The site on this Nif11 domain-containing protein from Prochlorococcus poses a mixed chemical problem. Its surface is mostly helical, with hydrophobic side chains lying among acidic and basic ones, so a nanobody has to cover the greasy patches without stranding the charges beside them. The structures and binding effects described here are plausible, but they are computed and have not been measured.

The target: MANQLGQFIRKSKSDASLKAQLKSNCADVVAIAKAHGFVITEEDLNDFEESSKAFIDRTIKSIGMGDPEETMKRYQVYNLVLSAWIRQKTKPIQL

The starting nanobody: DVQLQASGGGSVQAGGSLRLSCVASQDIFDFMVLGWYRQVPGSQRERVALIILGWTYYAGSVEGRFTISRDNAKNSIYLQMNNLKPEDSAVYYCRAAGEKEYWGQGTQVTVSS

The predicted pose of the binder on its target:
């Protein structure tokens, strides 16, 4: 499970079609992953979200060493899967 | 061509409140780190508040007094600033950063004793 999520994330960083699908207003991350040959569950995505928050929290608490803004920028820019999942869960109306 | 427009600054007595607004000309915020920064002349620009994936983070000096928020319908982010102190006086800049980076033009906040 974690292997397939990691591979899906890596593909999303270089595949323009996958990026466009993840950025769409009504993106369904699990369905998009399946269409690209990855079996990823909502539990996998929620676990990834939780671990990512812990990482970002620790990164921000280390402010004053290096360039934490650049680190956070790179993380956000290159993690469309997480961004799309959080957007999918937080849209006001889901029909 | 995306533009960020910051507003809501002004002069206020210590202990007062202000609400800053930053409006994007297009719907661009969903995949970006959003934030407010401030700068006093002669000093480096400092981070005040961030939104990362819907999670909020604050500089220690403003935590408990400032609240960053987002309104998707208005393509806007806000900074609610309560219990203002003279040391909060600065030009405040909004920022949206993803594959591209955008800065607002700044809005002056002046807090008098």
């Amino acid at each position: 499970m974690a292997n397939q999520l990691g591979q899906f994330i890596r593909k999303s960083k270089s595949d323009a079609s996958l990026k466009a699908q993840l950025k769409s207003n009504c993106a369904d991350v699990v369905a998009i992953a399946k269409a690209h040959g990855f079996v990823i569950t909502e539990e996998d995505l929620n676990d990834f979200e939780e671990s990512s928050k812990a990482f970002i929290d620790r990164t921000i608490k280390s402010i004053g060493m290096g360039d934490p803004e650049e680190t956070m920028k790179r993380y956000q820019v290159y993690n469309l899967v997480l961004s799309a999942w959080i957007r999918q869960k937080t849209k006001p109306i889901q029909l | 061509d995306v533009q960020l427009q910051a507003s809501g600054g002004g002069s206020v007595q210590a202990g007062g409140s202000l609400r800053l607004s930053c409006v994007a000309s297009q719907d661009i915020f969903d995949f970006m780190v959003l934030g407010w920064y401030r700068q006093v002349p002669g000093s480096q620009r400092e981070r005040v508040a961030l939104i990362i994936l819907g999670w909020t983070y604050y500089a220690g000096s403003v935590e408990g007094r400032f609240t960053i928020s987002r309104d998707n319908a208005k393509n806007s982010i806000y900074l609610q600033m309560n219990n203002l102190k003279p040391e909060d006086s600065a030009v405040y800049y909004c920022r949206a950063a993803g594959e591209k980076e955008y800065w607002g033009q700044g809005t002056q906040v002046t807090v008098s004793s």

Numbering runs sequentially along each chain, with no antibody scheme. At the outset, the binder's CDR1 lays F31 against target K23, L80, S83 and R87, while D30 forms salt bridges with target R87 and K91. CDR2 spreads I52, L53, W55 and Y57 over a surface that includes target I56, I60, M72 and I86. In CDR3, E99 pairs with target K23. Every replacement is in the binder, and each step is compared with the reference, the best design up to that point.

The first step, D30S with W55L, is expected to hurt binding. S30 hydrogen-bonds to target R87 and the backbone of S83, but a neutral hydroxyl cannot keep the aspartate's salt bridges. Where the tryptophan covered target E49, K53, I56 and I86, leucine reaches only K53. The binder shifts, gaining contacts through F29 and M32 while F31 leaves target K23, L80 and S83. Lost charge and lost surface could both contribute.

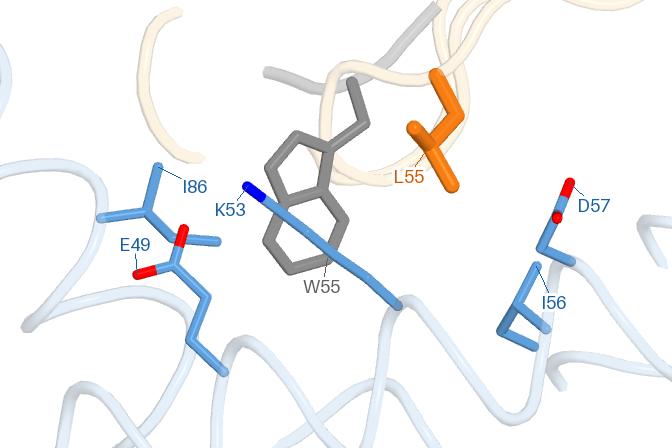
W55L near target K53, I56 and I86, with the old side chain in gray, the new one in orange and target residues in blue. Dashes in these pictures mark polar contacts in a single prediction; the discussion ignores those that don't recur across predictions.

Next come L50F and Y57F, which are expected to hurt badly. Binder L50 had no consistent partner, and the phenylalanine now reaches target I60, M65 and P68. F57 keeps the tyrosine's packing on target I56, D57 and I60 but lacks the hydroxyl to bond with D57. That lost bond or the bulk at 50 may be responsible, though the contacts hardly explain so large a penalty.

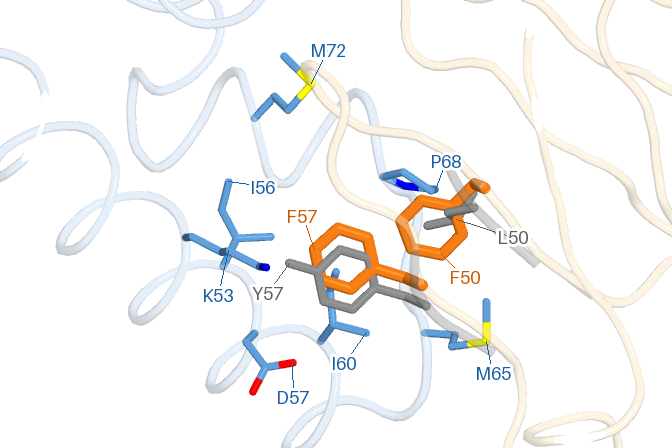
Y57F and L50F with target I56, D57, I60, M65 and P68.

With D30E and W55I, the expected harm is again severe. The complex cannot be modelled reliably, so only the old contacts can guide us. Glutamate preserves the charge facing target R87 and K91 but carries it farther out, and isoleucine offers much less surface than the indole that spanned target E49 to I86.

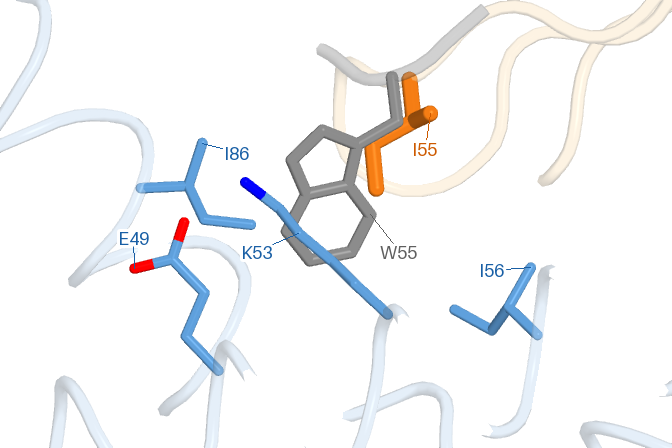
W55I beside target E49, K53, I56 and I86.

Pairing L50I with Y57W is expected to hurt greatly, and gives no trustworthy placement. Tryptophan asks for more room against target I56 and I60 and lacks the hydroxyl that met D57. Isoleucine moves the branch at binder position 50 closer to the backbone, which can matter even without a steady target contact.

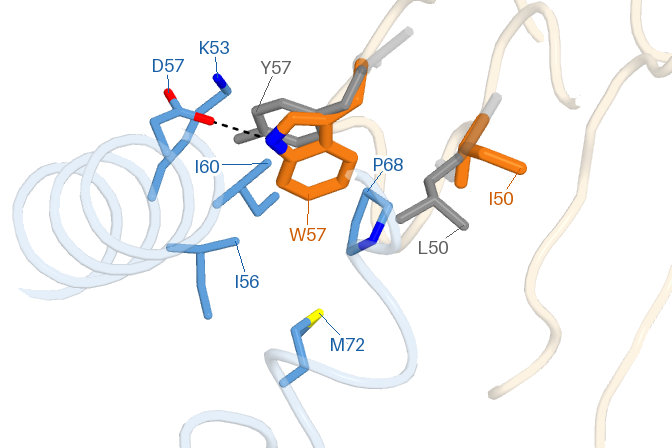
Y57W and L50I near target I56, D57, I60 and P68.

M32S and W55R together are expected to do substantial harm. Binder M32 has no regular hold on the target, whereas W55 covers the hydrophobic I56 and I86. Arginine might pair with target E49, but it would also bring positive charge toward K53. With the binding mode unresolved, that remains conjecture.

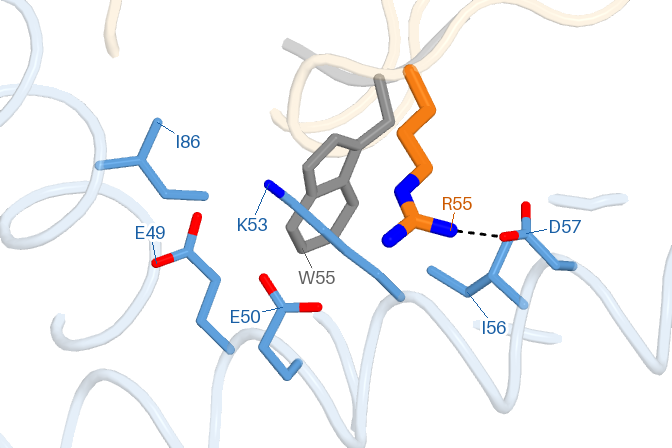
W55R among target E49, E50, K53, I56 and I86.

Combining L50I with Y57S is also expected to hurt a great deal, with the binder's position uncertain. Serine has a hydroxyl but is probably too short to reproduce the tyrosine's bond to target D57 or its cover of I56 and I60. Since both the larger and the smaller residue at 57 came with L50I, that shared replacement is a suspect too.

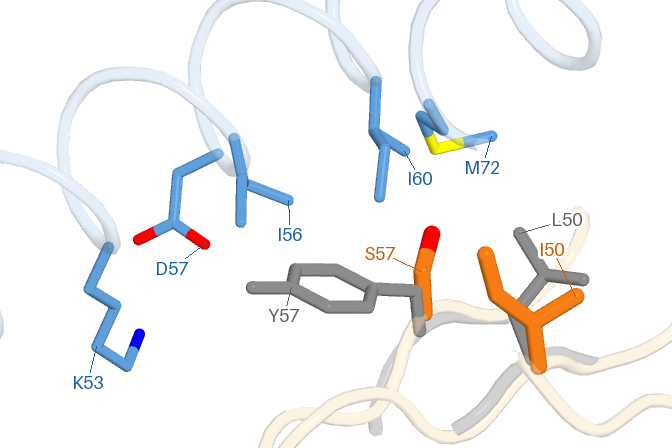
Y57S and L50I, overlaid on the reference pose, with target I56, D57 and I60.

The step carrying L53N and G98I is expected to hurt. Binder L53 lay against target Q76, L82, S83 and I86. Asparagine instead hydrogen-bonds to the backbone of V77 and rests on Y78 and L82. I98 finds no lasting contact where glycine only grazed target K73 and V77. As the binder moves, F29 and M32 find new partners, but D30 loses its packing on target R87 and F31 leaves K23 and L80. That disturbance of CDR1 may outweigh the new bond.

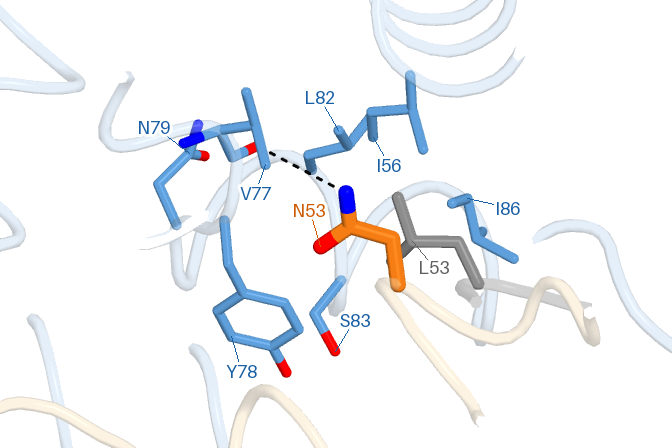
L53N with target V77, Y78, L82, S83 and I86.

The step carrying L53P and Y57I is expected to help, and becomes the reference. Proline keeps only target I86 from the leucine's contacts, and may stiffen CDR2. Isoleucine gives up target I56 and the bond to D57, settling on I60, P68 and M72, a nonpolar patch well suited to an aliphatic side chain. The binder shifts so that L50 engages target P68 and E69 and V33 meets K73, although I52 leaves I56. The benefit plausibly comes from this new seating, and neither replacement can claim it alone.

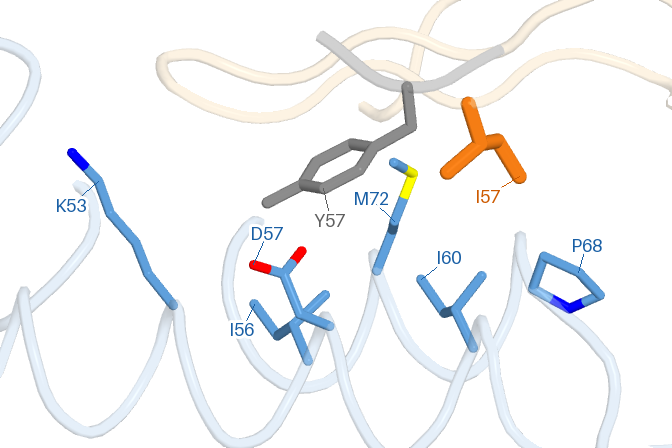
Y57I near target I56, D57, I60, P68 and M72.

On that background, F31E with R95K is expected to hurt severely, and no dependable complex emerges. Binder F31 had been resting on target K23, L80, S83, A84 and R87. Glutamate might seem to suit the basic residues there, but it removes the ring covering L80 and A84. Lysine retains the charge with which binder R95 paired with target E69, making it the milder change chemically.

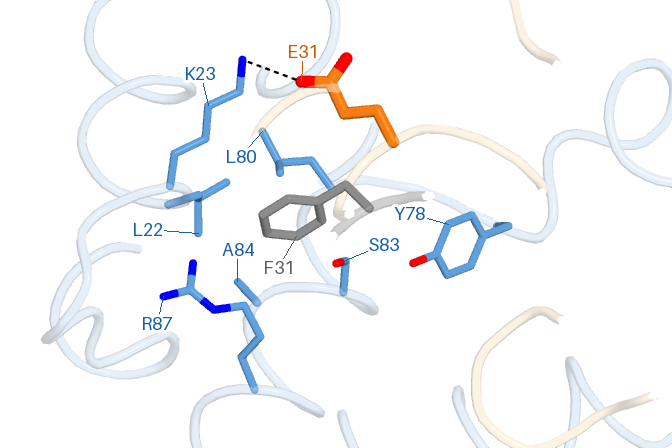
F31E among target K23, L80, S83, A84 and R87.

W55Y with R95K is expected to help, and both are carried into the new reference. Tyrosine releases target K53 and I86, keeps I56, and packs against and hydrogen-bonds to D57, the partner that binder position 57 gave up earlier. K95 preserves the salt bridge to target E69 without the arginine's close approach to the like-charged K73. Binder P53 also gains target Q76, while V33 loses E69. Either replacement could supply the gain, and lysine's acceptance here points to F31E as the likelier trouble in the previous step.

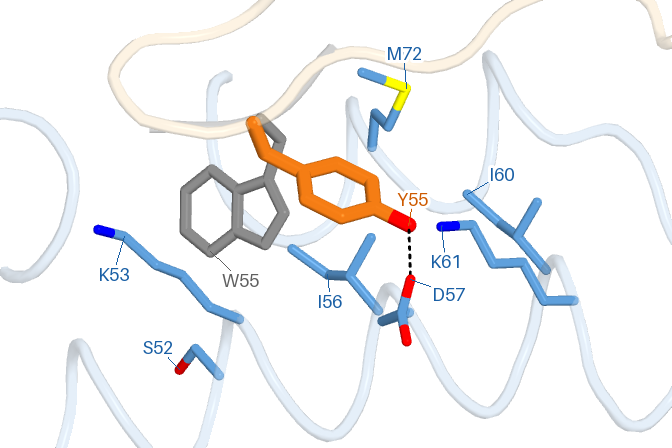
W55Y beside target K53, I56, D57 and I60.

I51L and A97S are expected to make little difference, so the reference stands. Binder I51 only brushed target M72, and leucine makes no persistent contact. S97 trades the alanine's packing on target E69 for hydrogen bonds to E69 and K73. Such bonds may only repay the cost of taking those groups away from water.

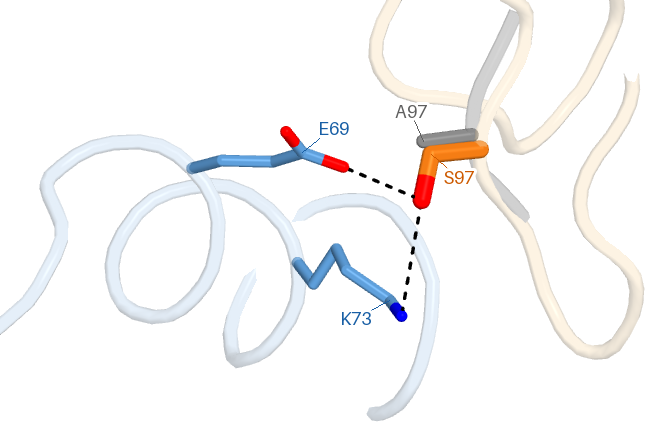
A97S with target E69 and K73.

When A97S is joined by F31P, the pair is expected to hurt. Serine again bonds to target E69 and K73, but proline keeps only S83 of the phenylalanine's broad footprint. Binder D30 loses its salt bridge to target K91, and P53 comes off Q76 and I86, while V33 gains E69 and Y55 gains M72. Because A97S was tolerated in the previous step, the missing ring at 31 is the probable cause.

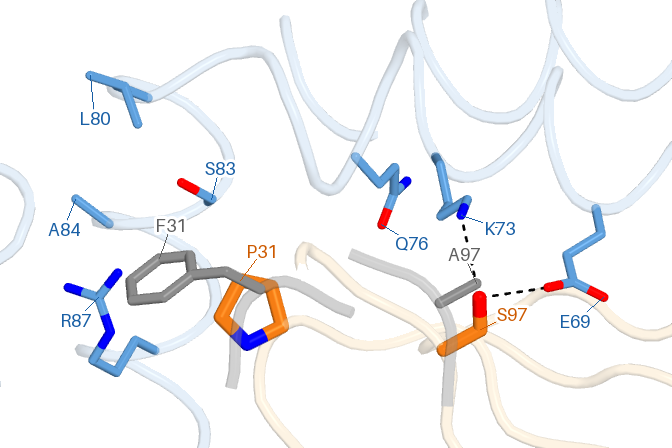
F31P and A97S with target E69, K73, L80, S83 and R87.

Y55K plus A97Q is expected to hurt considerably, leaving the complex poorly defined. Lysine could in principle pair with target D57, but it lacks the flat face that tyrosine presents to I56. Glutamine needs much more space than the alanine lying against target E69.

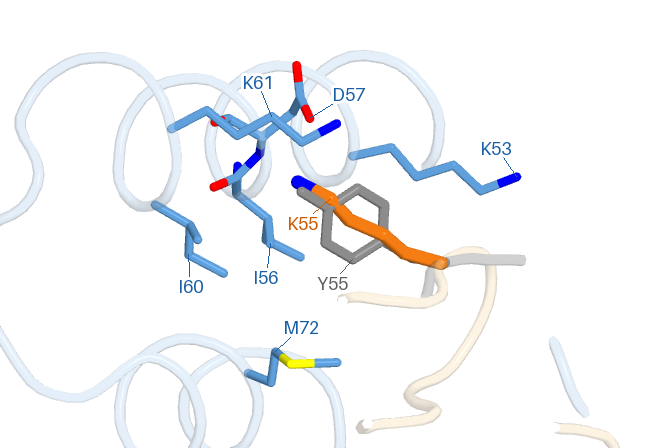
Y55K, overlaid on the reference pose, near target K53, I56 and D57.

Heavy harm is expected from D30N and V33I, although both look conservative. Asparagine removes the charge that paired with target R87 and K91, and isoleucine adds a carbon where valine already fits against target M72 and K73. No credible arrangement is found that would let us separate these effects.

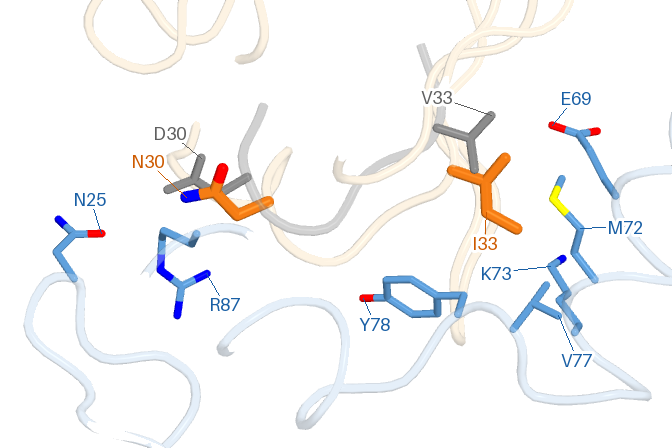
V33I and D30N with target M72, K73 and R87.

F31H with Y55Q is expected to hurt sharply, again without a settled binding mode. Histidine keeps a ring at binder position 31, but a smaller and more polar one to set against target L80 and A84. Glutamine could hydrogen-bond to target D57, yet would probably cover I56 less well than tyrosine.

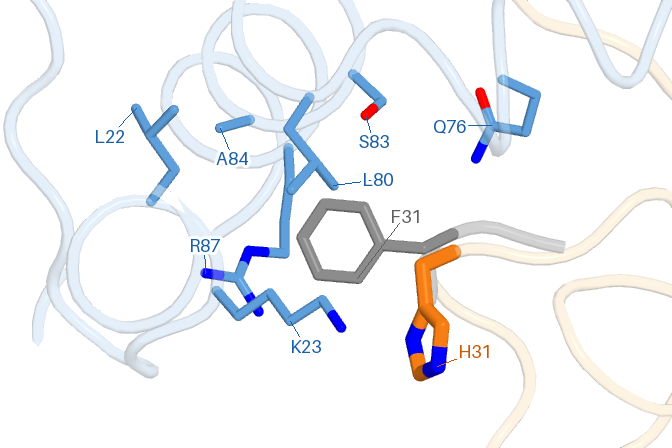
F31H, overlaid on the reference pose, with target K23, L80, S83, A84 and R87.

For P53H and Y55K, the expected damage is large and the placement unreliable. Histidine replaces the compact proline against target Q76 and I86 and releases its restraint on the backbone. Lysine once more removes the ring beside target I56 and D57. Its presence in another poor variant makes it suspect, without clearing histidine.

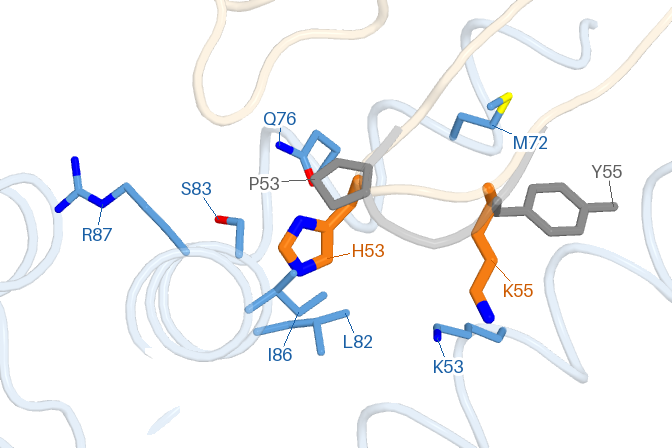
P53H and Y55K, overlaid on the reference pose, with target K53, Q76, L82 and I86.

L50T and G98Q are expected to hurt markedly, and the model cannot place the binder with confidence. Binder L50 now lies on target P68, E69 and M72, which the shorter, more polar threonine would struggle to cover. G98 sits just within reach of target K73, V77 and Y78, where a side chain might crowd the interface or alter CDR3.

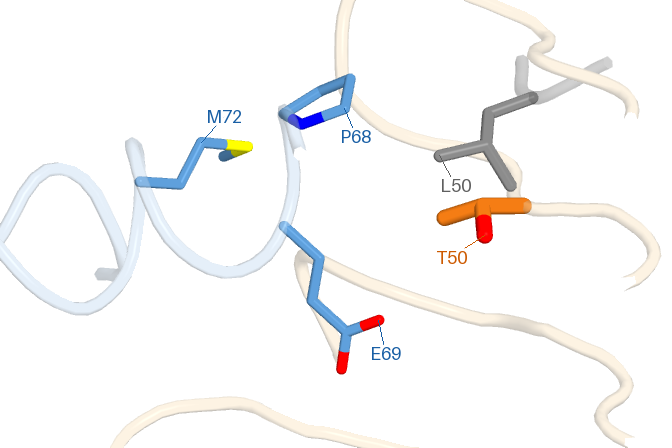
L50T beside target P68, E69 and M72.

The best design overall carries L53P, W55Y, Y57I and R95K. It is predicted to bind better than the starting nanobody, with a confidently modelled interface.

Its sequence: DVQLQASGGGSVQAGGSLRLSCVASQDIFDFMVLGWYRQVPGSQRERVALIIPGYTIYAGSVEGRFTISRDNAKNSIYLQMNNLKPEDSAVYYCKAAGEKEYWGQGTQVTVSS

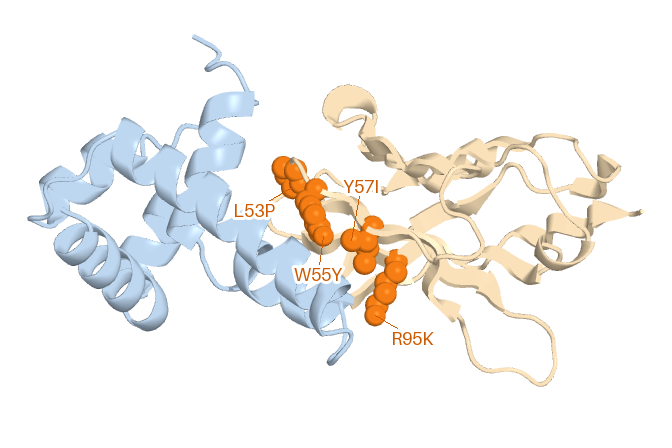
The whole final complex, with the target in pale blue, the binder in pale orange and side chains that differ from the start as orange spheres.

The predictions favor a binder that covers this target's hydrophobic patches and answers the charges around them. Target I60, P68 and M72 suit aliphatic side chains, supplied by binder L50, I52 and I57, with V33 alongside and a compact P53 against target Q76 and I86. Phenylalanine is favored at binder position 31, over target L80 and A84. An aromatic ring is favored at 55, where tyrosine both covers target I56 and bonds to D57.

Around these, the favored design has binder D30 facing target R87 and K91, E99 facing K23, and E101 facing K73, though E101 also lies near the like-charged E69. Target E69 takes a salt bridge from binder K95 and a hydrogen bond from framework Y37, while framework R47 pairs with target D67. Binder position 97 accepts alanine or serine.

The predictions argue against giving up the rings at 31 and 55, replacing D30 or L50, or putting a large side chain at 98. Because replacements always came in pairs, these are patterns across variants, and no single residue's effect is firmly established.